Tuning an antibody Fv against a plasmid maintenance system killer protein

The surface this antibody covers is a patchwork of helices, short stretches of strand and loops, where lysines and arginines sit among aromatic side chains. It belongs to a plasmid maintenance system killer protein from Eubacteriales. All structures and binding effects here come from computation, not measurement.

Target sequence: MTIIYDSTHMKKLCKDKKYALKAMDLIVYKKLSAIINFIENADSLLDIKNYPSFHFHDLDDEYKDQWAIYVGRTGYRIHIIPQDSNNKLIKKGDVTPYIKNIKIILIKEVSNHYDKQC

Starting design: VH: QVQLVQSGAEVKKPGASVKVSCKASGYTLTDYYINWVRQAPGQGLEWMGWIDPNDGITNYAQKVQGRVTMTADTSTSTAYMDLRSLRSDDTAVYYCARHDFDREYGPNIGMAVWGQGTTVTVSS VL: DIVMTQTPLSLSVTPGQPASISCKSSQSLENVVGLDELYWYLQKPGQPPQLLIYEASFRASGVPDRFSGSGSGTDFTLKISRVEAEDVGIYYCMQSLQPPYTFGQGTKVEIK

A model of the two together, with the target as the first chain:
Amino acid sequence: MTIIYDSTHMKKLCKDKKYALKAMDLIVYKKLSAIINFIENADSLLDIKNYPSFHFHDLDDEYKDQWAIYVGRTGYRIHIIPQDSNNKLIKKGDVTPYIKNIKIILIKEVSNHYDKQC
Amino acid sequence: QVQLVQSGAEVKKPGASVKVSCKASGYTLTDYYINWVRQAPGQGLEWMGWIDPNDGITNYAQKVQGRVTMTADTSTSTAYMDLRSLRSDDTAVYYCARHDFDREYGPNIGMAVWGQGTTVTVSS
Amino acid sequence: DIVMTQTPLSLSVTPGQPASISCKSSQSLENVVGLDELYWYLQKPGQPPQLLIYEASFRASGVPDRFSGSGSGTDFTLKISRVEAEDVGIYYCMQSLQPPYTFGQGTKVEIK
Repeated sequence: MTIIYDSTHMKKLCKDKKYALKAMDLIVYKKLSAIINFIENADSLLDIKNYPSFHFHDLDDEYKDQWAIYVGRTGYRIHIIPQDSNNKLIKKGDVTPYIKNIKIILIKEVSNHYDKQC
Repeated sequence: QVQLVQSGAEVKKPGASVKVSCKASGYTLTDYYINWVRQAPGQGLEWMGWIDPNDGITNYAQKVQGRVTMTADTSTSTAYMDLRSLRSDDTAVYYCARHDFDREYGPNIGMAVWGQGTTVTVSS
Repeated sequence: DIVMTQTPLSLSVTPGQPASISCKSSQSLENVVGLDELYWYLQKPGQPPQLLIYEASFRASGVPDRFSGSGSGTDFTLKISRVEAEDVGIYYCMQSLQPPYTFGQGTKVEIK
């Protein structure tokens, strides 16, 4: 799949070890990096939903139309927004019928359970 | 207080269909996946598939692919498993099971809450 | 599909003695973040299965500490430090690394 990052900051958190270690410990970074690699090698968003340890699910309220991927046993979550082939953000109701065909995601934030955004 | 209560035993002939219900109480059905697992007499456990009641997306075991439909009715807090074109080797106890996750740190806890089971007998 | 193989298939134990059950998978159960997606269930006579151990080594809520899980990758063990009469039943290992989820054949534990 193709990953688009919402900011240079977000891209560095996911891809630059030295930068990421200012905001998270090494164990969290290694797990985050492994999940990013999994997503890059996945065929579609369905592969993410089928991977049980991700606990892939939609969010509500201030995170409407965002989805979470759990970073196992860290309290961290990756918030994503699926995109279509024209880089248009996909609303929650449009994800389900097309989940096998969604090849692009936007990484919106990486945050822990305690509401602290990295 | 968290419970899954299944429909009663069924006796069917080969070629018929069966629809087993699984009523959830004590929690919000759409928060967790429901697995379906069956057990033939004197045999081990066989996973049939899961449904996410939140969006209706399913994953079926290949052995039952094409014969099974799993659904969820959020208004009645009930999941269903419909198995068609029944054969004698579909004789089993059918279980629904809620798939639990640690919502704080994200461990995959697995099938922590089970229904009581529904016996389906397929005989001519 | 991931094949799960349990040994022994039957175990007869004197009350108060330890028991050990082996489960081997046809491939590593380690997920992308380093957690083993291996589960242990007990099915007591006439009951649905009940979860004992999740992610190889963590006890489910309400499970006595005489139950412990260990192992990683492809080799896993369930230990009962002191078998009690209520521990009689069939023990299953299961993987949920990826669908289809698969169970071992079961190990019947009896009191002699």

Numbering runs sequentially along each chain and follows no antibody scheme. Binder residues carry the label VH or VL, and unlabelled residues belong to the target. Each trial builds on the best design so far and is compared with it.

1. Does VH D55T/E104Y cost us anything in predicted binding? VH Asp55, in CDR-H2, forms a salt bridge with Lys49 and rests against Thr96, while VH Glu104, in CDR-H3, only grazes Gly75, His113 and Tyr114. Result: No, predicted binding improves, and both mutations are kept. VH Thr55 now lies against Trp67, and VH Tyr104 against Thr74 and Gly75. This new packing may outweigh the lost salt bridge and some lost CDR-H3 backbone hydrogen bonds, though neither mutation can be credited alone.

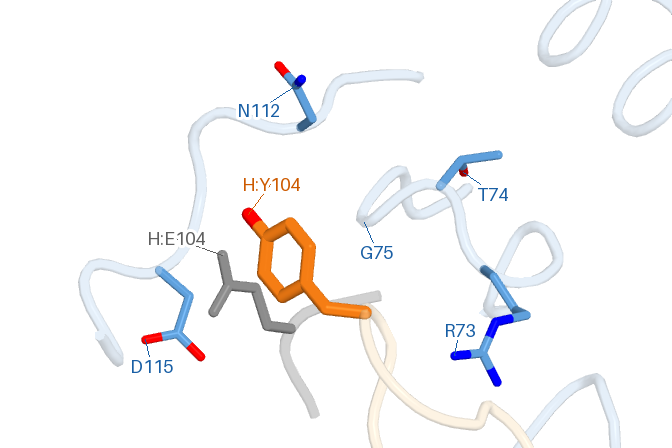
VH E104Y, with the old binder laid onto the new pose, shows the old side chain in gray, the new one in orange and target Arg73, Thr74, Gly75, Asn112 and Asp115 in blue. Throughout, dashed lines are the polar contacts of just the one model drawn; the description keeps to bonds found in a majority of the models.

2. Is modelled binding worse or better with VH N54S? VH Asn54, in CDR-H2, hydrogen-bonds to Asp58. Result: Better, by prediction, and the mutation carries forward. VH Ser54 keeps that bond, while VH Asp52 ends up near the like-charged Asp58. A shorter polar side chain may fit more easily, but the contacts do not really explain the gain.

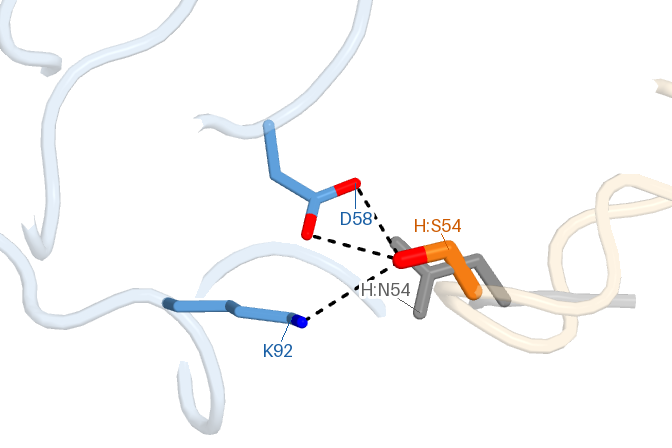
VH N54S is shown with target Asp58 and Lys92.

3. Is the target predicted to be bound less tightly after VL S96N? VL Ser96, in CDR-L3, makes only glancing contact with Pro52. Result: Yes, less tightly as modelled, so serine stays. VL Asn96 engages Pro52 no further, and VH Arg103 gains a hydrogen bond to the Tyr114 backbone. Neither accounts for the loss; perhaps the position has little spare room.

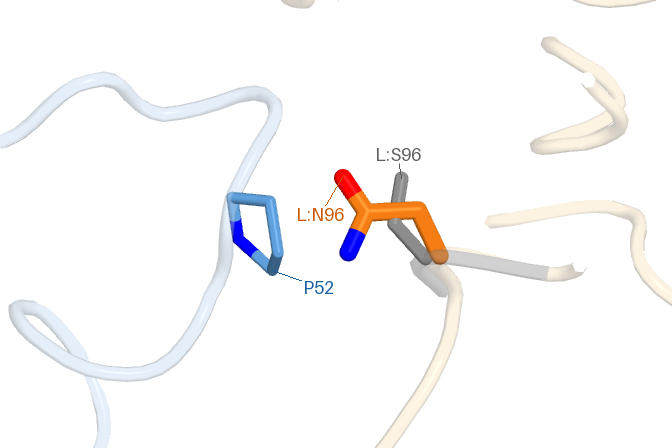
VL S96N is shown beside target Pro52.

4. Would you expect VH D52S with VL L97V to loosen the binder's hold? VH Asp52 lies against Lys49 and forms a salt bridge with it, though close to Asp58. VL Leu97, in CDR-L3, brushes Tyr51 and Pro52. Result: Yes, the predicted hold loosens greatly, and the pair is dropped. No reliable pose emerges. Losing the charge partner of Lys49 is a plausible cause, but the VL mutation may contribute.

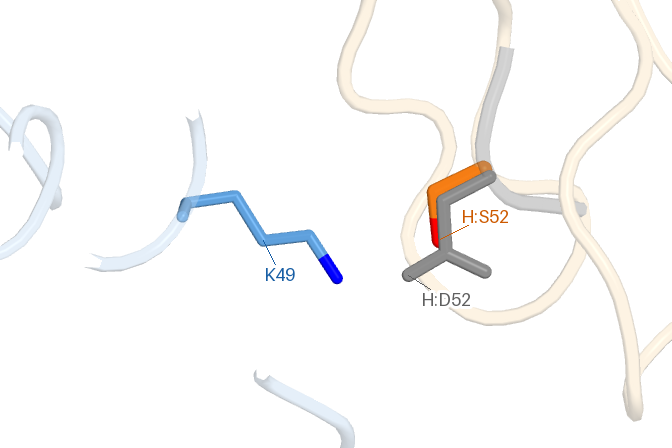
VH D52S is laid onto the earlier design's pose beside target Lys49.

5. Does VH G106L with VL P99R cost any computed binding? The backbone of VH Gly106, in CDR-H3, hydrogen-bonds to Arg73, and VL Pro99, in CDR-L3, sits against Asn50. Result: Yes, much of the predicted binding is lost, and neither is kept. The binder cannot be placed with confidence. Glycine and proline both have unusual backbone preferences, so either replacement might reshape its loop.

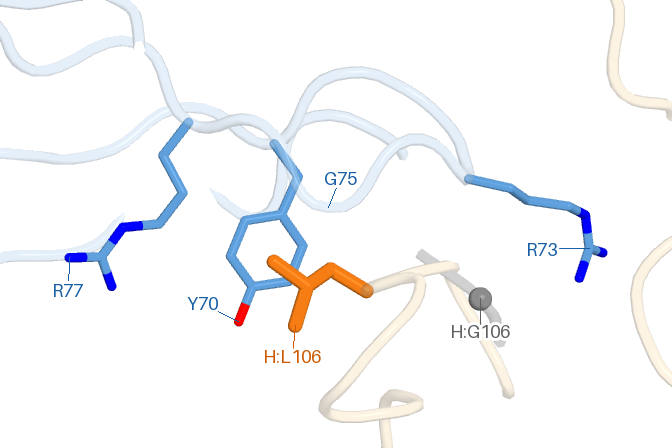
VH G106L is laid onto the earlier design's pose among target Tyr70, Arg73, Gly75 and Arg77.

6. Is modelled binding worse or better with VL F58W? VL Phe58, in CDR-L2, lies against Arg73. Result: Neither; predicted binding is about the same, and phenylalanine stays. VL Trp58 meets the same arginine, suggesting that a larger ring adds little.

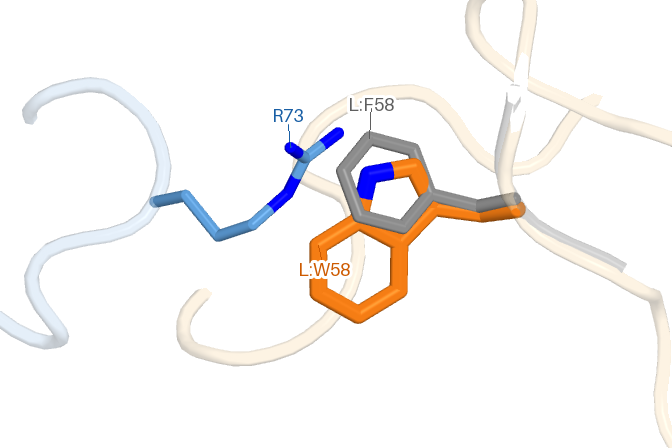
VL F58W is shown with target Arg73.

7. Is the target expected to be bound less tightly after VH P107S with VL L35I/F58Y? VH Pro107, in CDR-H3, contacts Ser53, Tyr70 and Gly72. VL Leu35, in CDR-L1, skims Ser53, Gly72 and Arg73, and VL Phe58 rests on Arg73. Result: No, it is predicted to be bound more tightly, and this becomes the best design so far. VL Tyr58 adds a hydrogen bond to its packing with Arg73, VL Ile35 settles against Gly72 and Arg73, and VH Ser107 hardly reaches Arg73. The VH Arg103 backbone also bonds to Arg77, as VH Arg103 lets go of Tyr70 and Gly75. A closer fit around Arg73 may explain the gain, which belongs to the set as a whole.

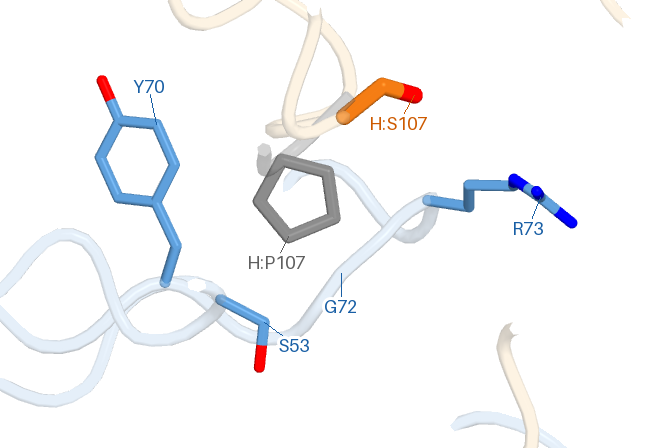
VH P107S is shown with target Ser53, Tyr70, Gly72 and Arg73.

8. Would you expect VH G106P with VL E55D/L97Y to loosen the hold? VH Gly106 now lightly touches Tyr70, Gly72 and Arg73. VL Glu55, in CDR-L2, forms a salt bridge with Arg73, and VL Leu97 grazes Tyr51 and Pro52. Result: Yes, the modelled hold loosens sharply, and the set is discarded. VH Pro106 meets Tyr70 and bonds backbone to backbone with Arg73, VL Asp55 keeps the salt bridge, and VL Tyr97 stays peripheral. However, backbone bonds from VH Arg103 to Arg77 and VH Tyr105 to Arg73 disappear, suggesting that CDR-H3 sits less well.

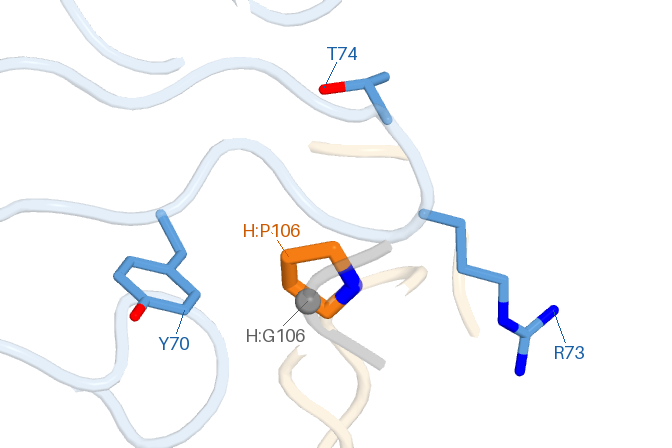
VH G106P is shown with target Tyr70, Arg73 and Thr74.

9. Is there a predicted binding cost to VH Y33F/G106Y with VL I35V? VH Tyr33, in CDR-H1, hydrogen-bonds to Lys49 and the Phe56 backbone, VH Gly106 skims Tyr70, Gly72 and Arg73, and VL Ile35 presses on Gly72 and Arg73. Result: No cost; predicted binding roughly holds, but the set is not adopted. VH Tyr106 spreads across Tyr70, Gly75, Tyr76, Arg77 and His113. VH Phe33 touches Lys49 and His55 without hydrogen bonds, VL Val35 retains only Arg73, and VH Arg103 loses its bond to Arg77. Gains and losses may cancel, and bulk at VH 106 can evidently be accommodated.

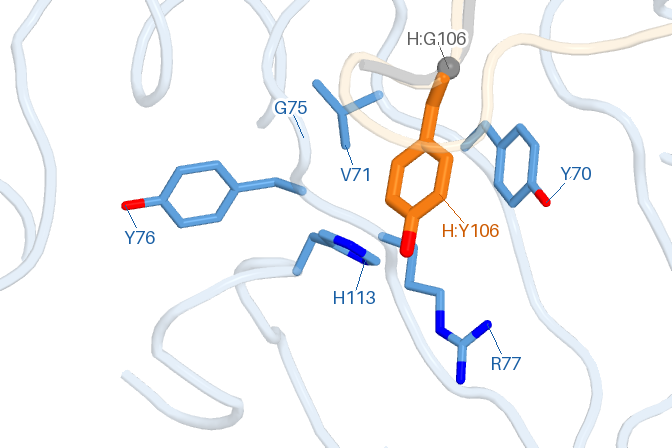
VH G106Y is shown among target Tyr70, Val71, Gly75, Tyr76, Arg77 and His113.

10. Is computed binding worse or better with VL N31M/E55Y? VL Asn31, in CDR-L1, leans on Tyr51 and hydrogen-bonds to Ser53, while VL Glu55 pairs with Arg73. Result: Far worse in the prediction, so both are dropped. There is no trustworthy pose to inspect. Methionine lacks asparagine's amide and tyrosine lacks glutamate's charge, and either loss could matter.

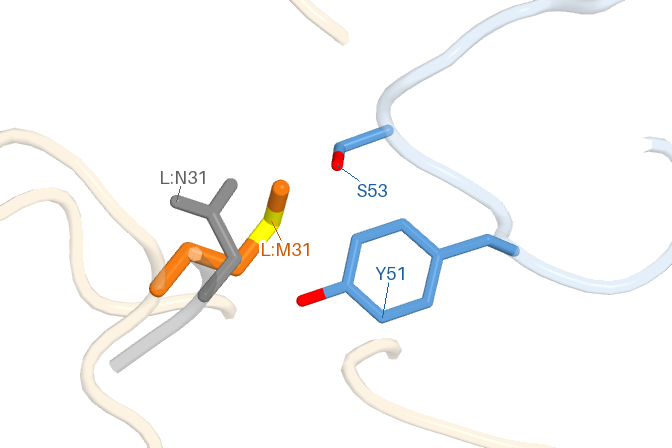
VL N31M is laid onto the earlier design's pose beside target Tyr51 and Ser53.

11. Is the target predicted to be bound less tightly after VH S54E/Y104K with VL N31W? VH Ser54 now hydrogen-bonds to Asp58 and Lys92, VH Tyr104 rests on Tyr114, and VL Asn31 engages Tyr51 and Ser53. Result: Yes, far less tightly as computed, and nothing is kept. VH Glu54 puts a negative charge near Asp58, while VH Lys104 still reaches Tyr114. VL Trp31 covers Tyr51, Ser53 and Phe54 but gives up the hydrogen bond. Repulsion and lost polar contacts are the likely causes.

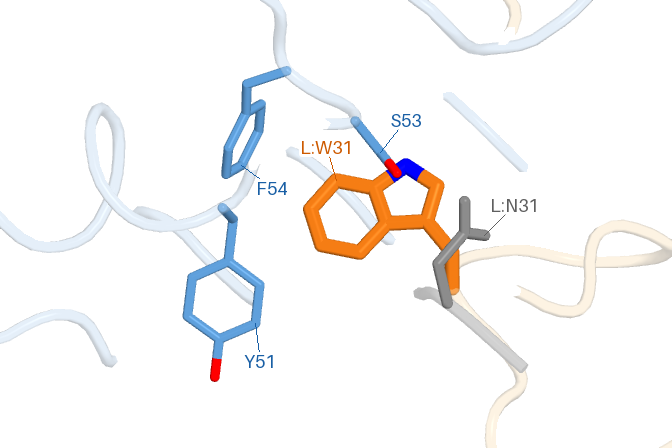
VL N31W is shown with target Tyr51, Ser53 and Phe54.

12. Would you expect VL N31Y/E55W to loosen the hold? VL Asn31 contacts Tyr51 and bonds to Ser53, and VL Glu55 supplies the salt bridge to Arg73. Result: Yes, the predicted hold is far weaker, and the pair is rejected. The complex has no dependable pose. As in trial 10, trading these polar groups for bulk seems costly, although the two effects cannot be separated.

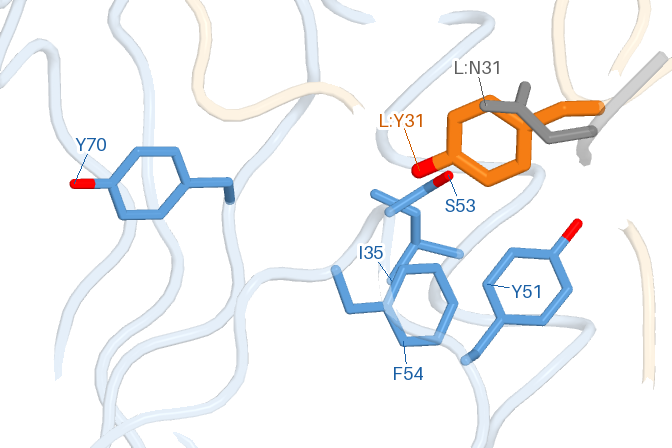
VL N31Y is shown with target Ile35, Tyr51, Ser53, Phe54 and Tyr70.

13. Does VL S96R cost us anything in modelled binding? VL Ser96 only just reaches Pro52. Result: Yes, predicted binding falls steeply, and serine stays. VL Arg96 makes fuller contact with Pro52, and VH Asn108 bonds to that proline's backbone. But VH Phe101 leaves Ser53, and backbone bonds from VH Ser54 to Lys92 and VH Arg103 to Arg77 break. Together with trial 3, this suggests that larger side chains here disturb the surrounding fit.

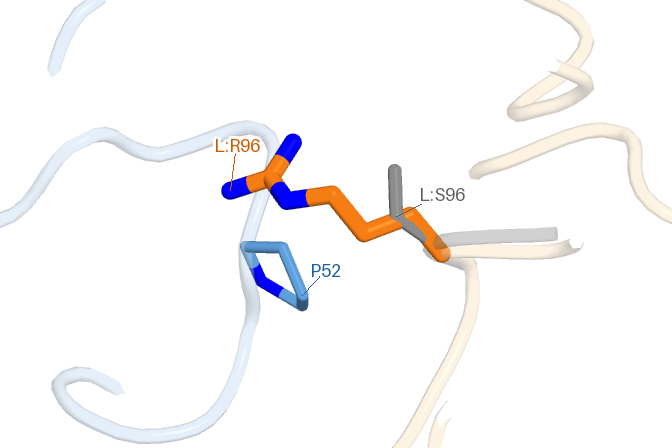
VL S96R is shown beside target Pro52.

14. Is predicted binding worse or better with VH Y33F/F101L/Y104W? VH Tyr33 bonds to Lys49 and the Phe56 backbone. In CDR-H3, VH Phe101 nestles against Ser53, His55 and Tyr70, and VH Tyr104 against Tyr114. Result: Worse in the model, so the set is left behind. VH Phe33 merely touches Lys49, VH Leu101 keeps His55 and Tyr70 but loses Ser53, and VH Trp104 stays on Tyr114. The VH Arg103 bond to Arg77 also goes. Unlike in trial 9, there may be too little new packing to offset the losses.

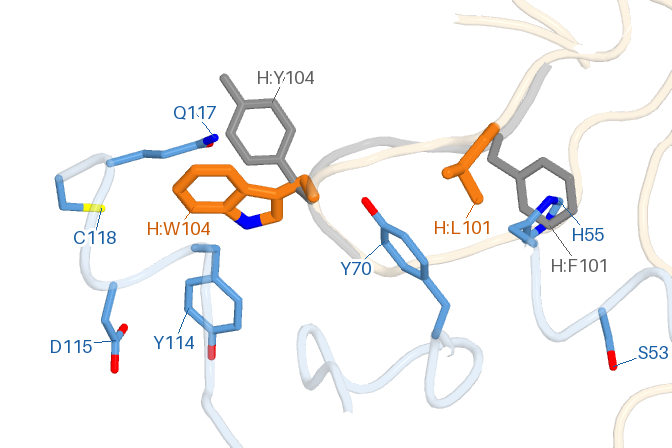
VH F101L/Y104W is shown with target residues including Ser53, His55, Tyr70 and Tyr114.

15. Is the target predicted to be bound less tightly after VH Y33Q/T55D with VL I35E? VH Tyr33 bonds to Lys49 and Phe56, VH Thr55 touches Trp67 and bonds through its backbone to Thr96, and VL Ile35 covers Gly72 and Arg73. Result: Yes, less tightly by prediction, and none carries forward. Salt bridges form from VH Asp55 to Lys49 and from VL Glu35 to Lys31. Yet VH Gln33 scarcely reaches Lys49, the Trp67 contact goes, and VH Ser54 loses its bond to Asp58. The new charge pairs apparently do not repay those losses.

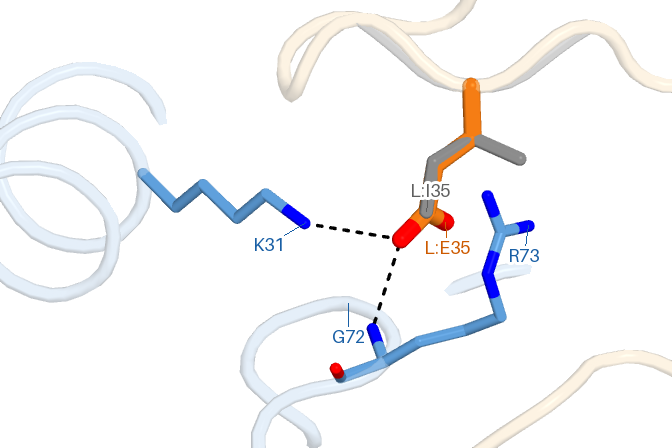
VL I35E is shown with target Lys31, Gly72 and Arg73.

16. Would you expect VH R103D/Y104D/Y105V to loosen the hold? The VH Arg103 backbone bonds to Arg77, and VH Tyr104 lies on Tyr114. VH Tyr105 touches Arg73 and Tyr114 and pairs its backbone with those of Arg73, Thr74 and Gly75. Result: No, the predicted hold is about unchanged, and the best design so far stands. VH Asp103 keeps the backbone bond and adds a hydrogen bond to Tyr70, VH Asp104 still meets Tyr114, and VH Val105 loses Tyr114 but preserves the backbone pairing. This stretch seems to rely largely on its main chain.

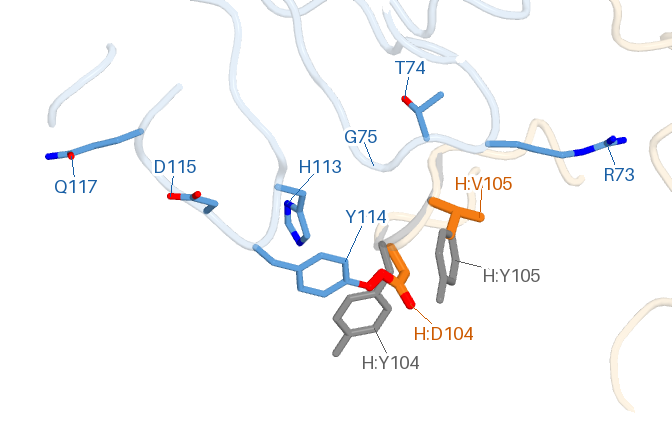
VH Y104D/Y105V is shown with target residues including Arg73, Thr74, Gly75 and Tyr114.

The best design overall comes from trial 7. It carries VH N54S/D55T/E104Y/P107S and VL L35I/F58Y, and is predicted to bind far better than the starting design, with a confidently modelled interface.

Final design: VH: QVQLVQSGAEVKKPGASVKVSCKASGYTLTDYYINWVRQAPGQGLEWMGWIDPSTGITNYAQKVQGRVTMTADTSTSTAYMDLRSLRSDDTAVYYCARHDFDRYYGSNIGMAVWGQGTTVTVSS VL: DIVMTQTPLSLSVTPGQPASISCKSSQSLENVVGIDELYWYLQKPGQPPQLLIYEASYRASGVPDRFSGSGSGTDFTLKISRVEAEDVGIYYCMQSLQPPYTFGQGTKVEIK

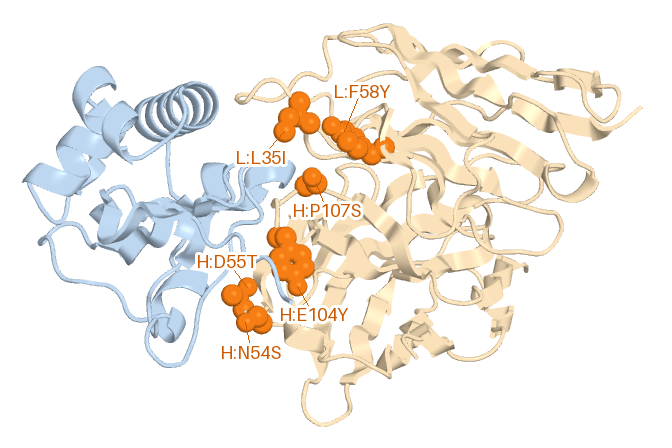
The whole final complex shows the target in pale blue, the binder in pale orange and the side chains that differ from the start as orange spheres.

So what does this target want? Around Arg73, the predictions favor glutamate at VL 55 for the salt bridge, an aromatic ring at VL 58 and a branched hydrophobic side chain at VL 35. They also favor a CDR-H3 whose backbone can pair with Arg73 through Gly75 and reach Arg77, with some freedom in the side chains at VH 103 to 105. Nearby, VH Phe101 covers Ser53, His55 and Tyr70.

Around Lys49, they favor aspartate at VH 52 and a hydrogen-bonding tyrosine at VH 33, alongside small hydroxyl-bearing residues at VH 54 and 55. At Tyr51 and Ser53 they favor the compact, polar VL Asn31, while the untested VL Val32 and VL Val33 cover the neighboring helical surface.

The predictions argue most directly against enlarging VL Ser96. On the less certain evidence of combined mutations, they also disfavor bulk at VL 31, replacing VL Glu55 or VH Asp52, and an acid at VH 54 facing Asp58. An extra salt bridge or a bigger ring is not enough on its own to promise tighter predicted binding, especially when existing hydrogen bonds are lost along the way.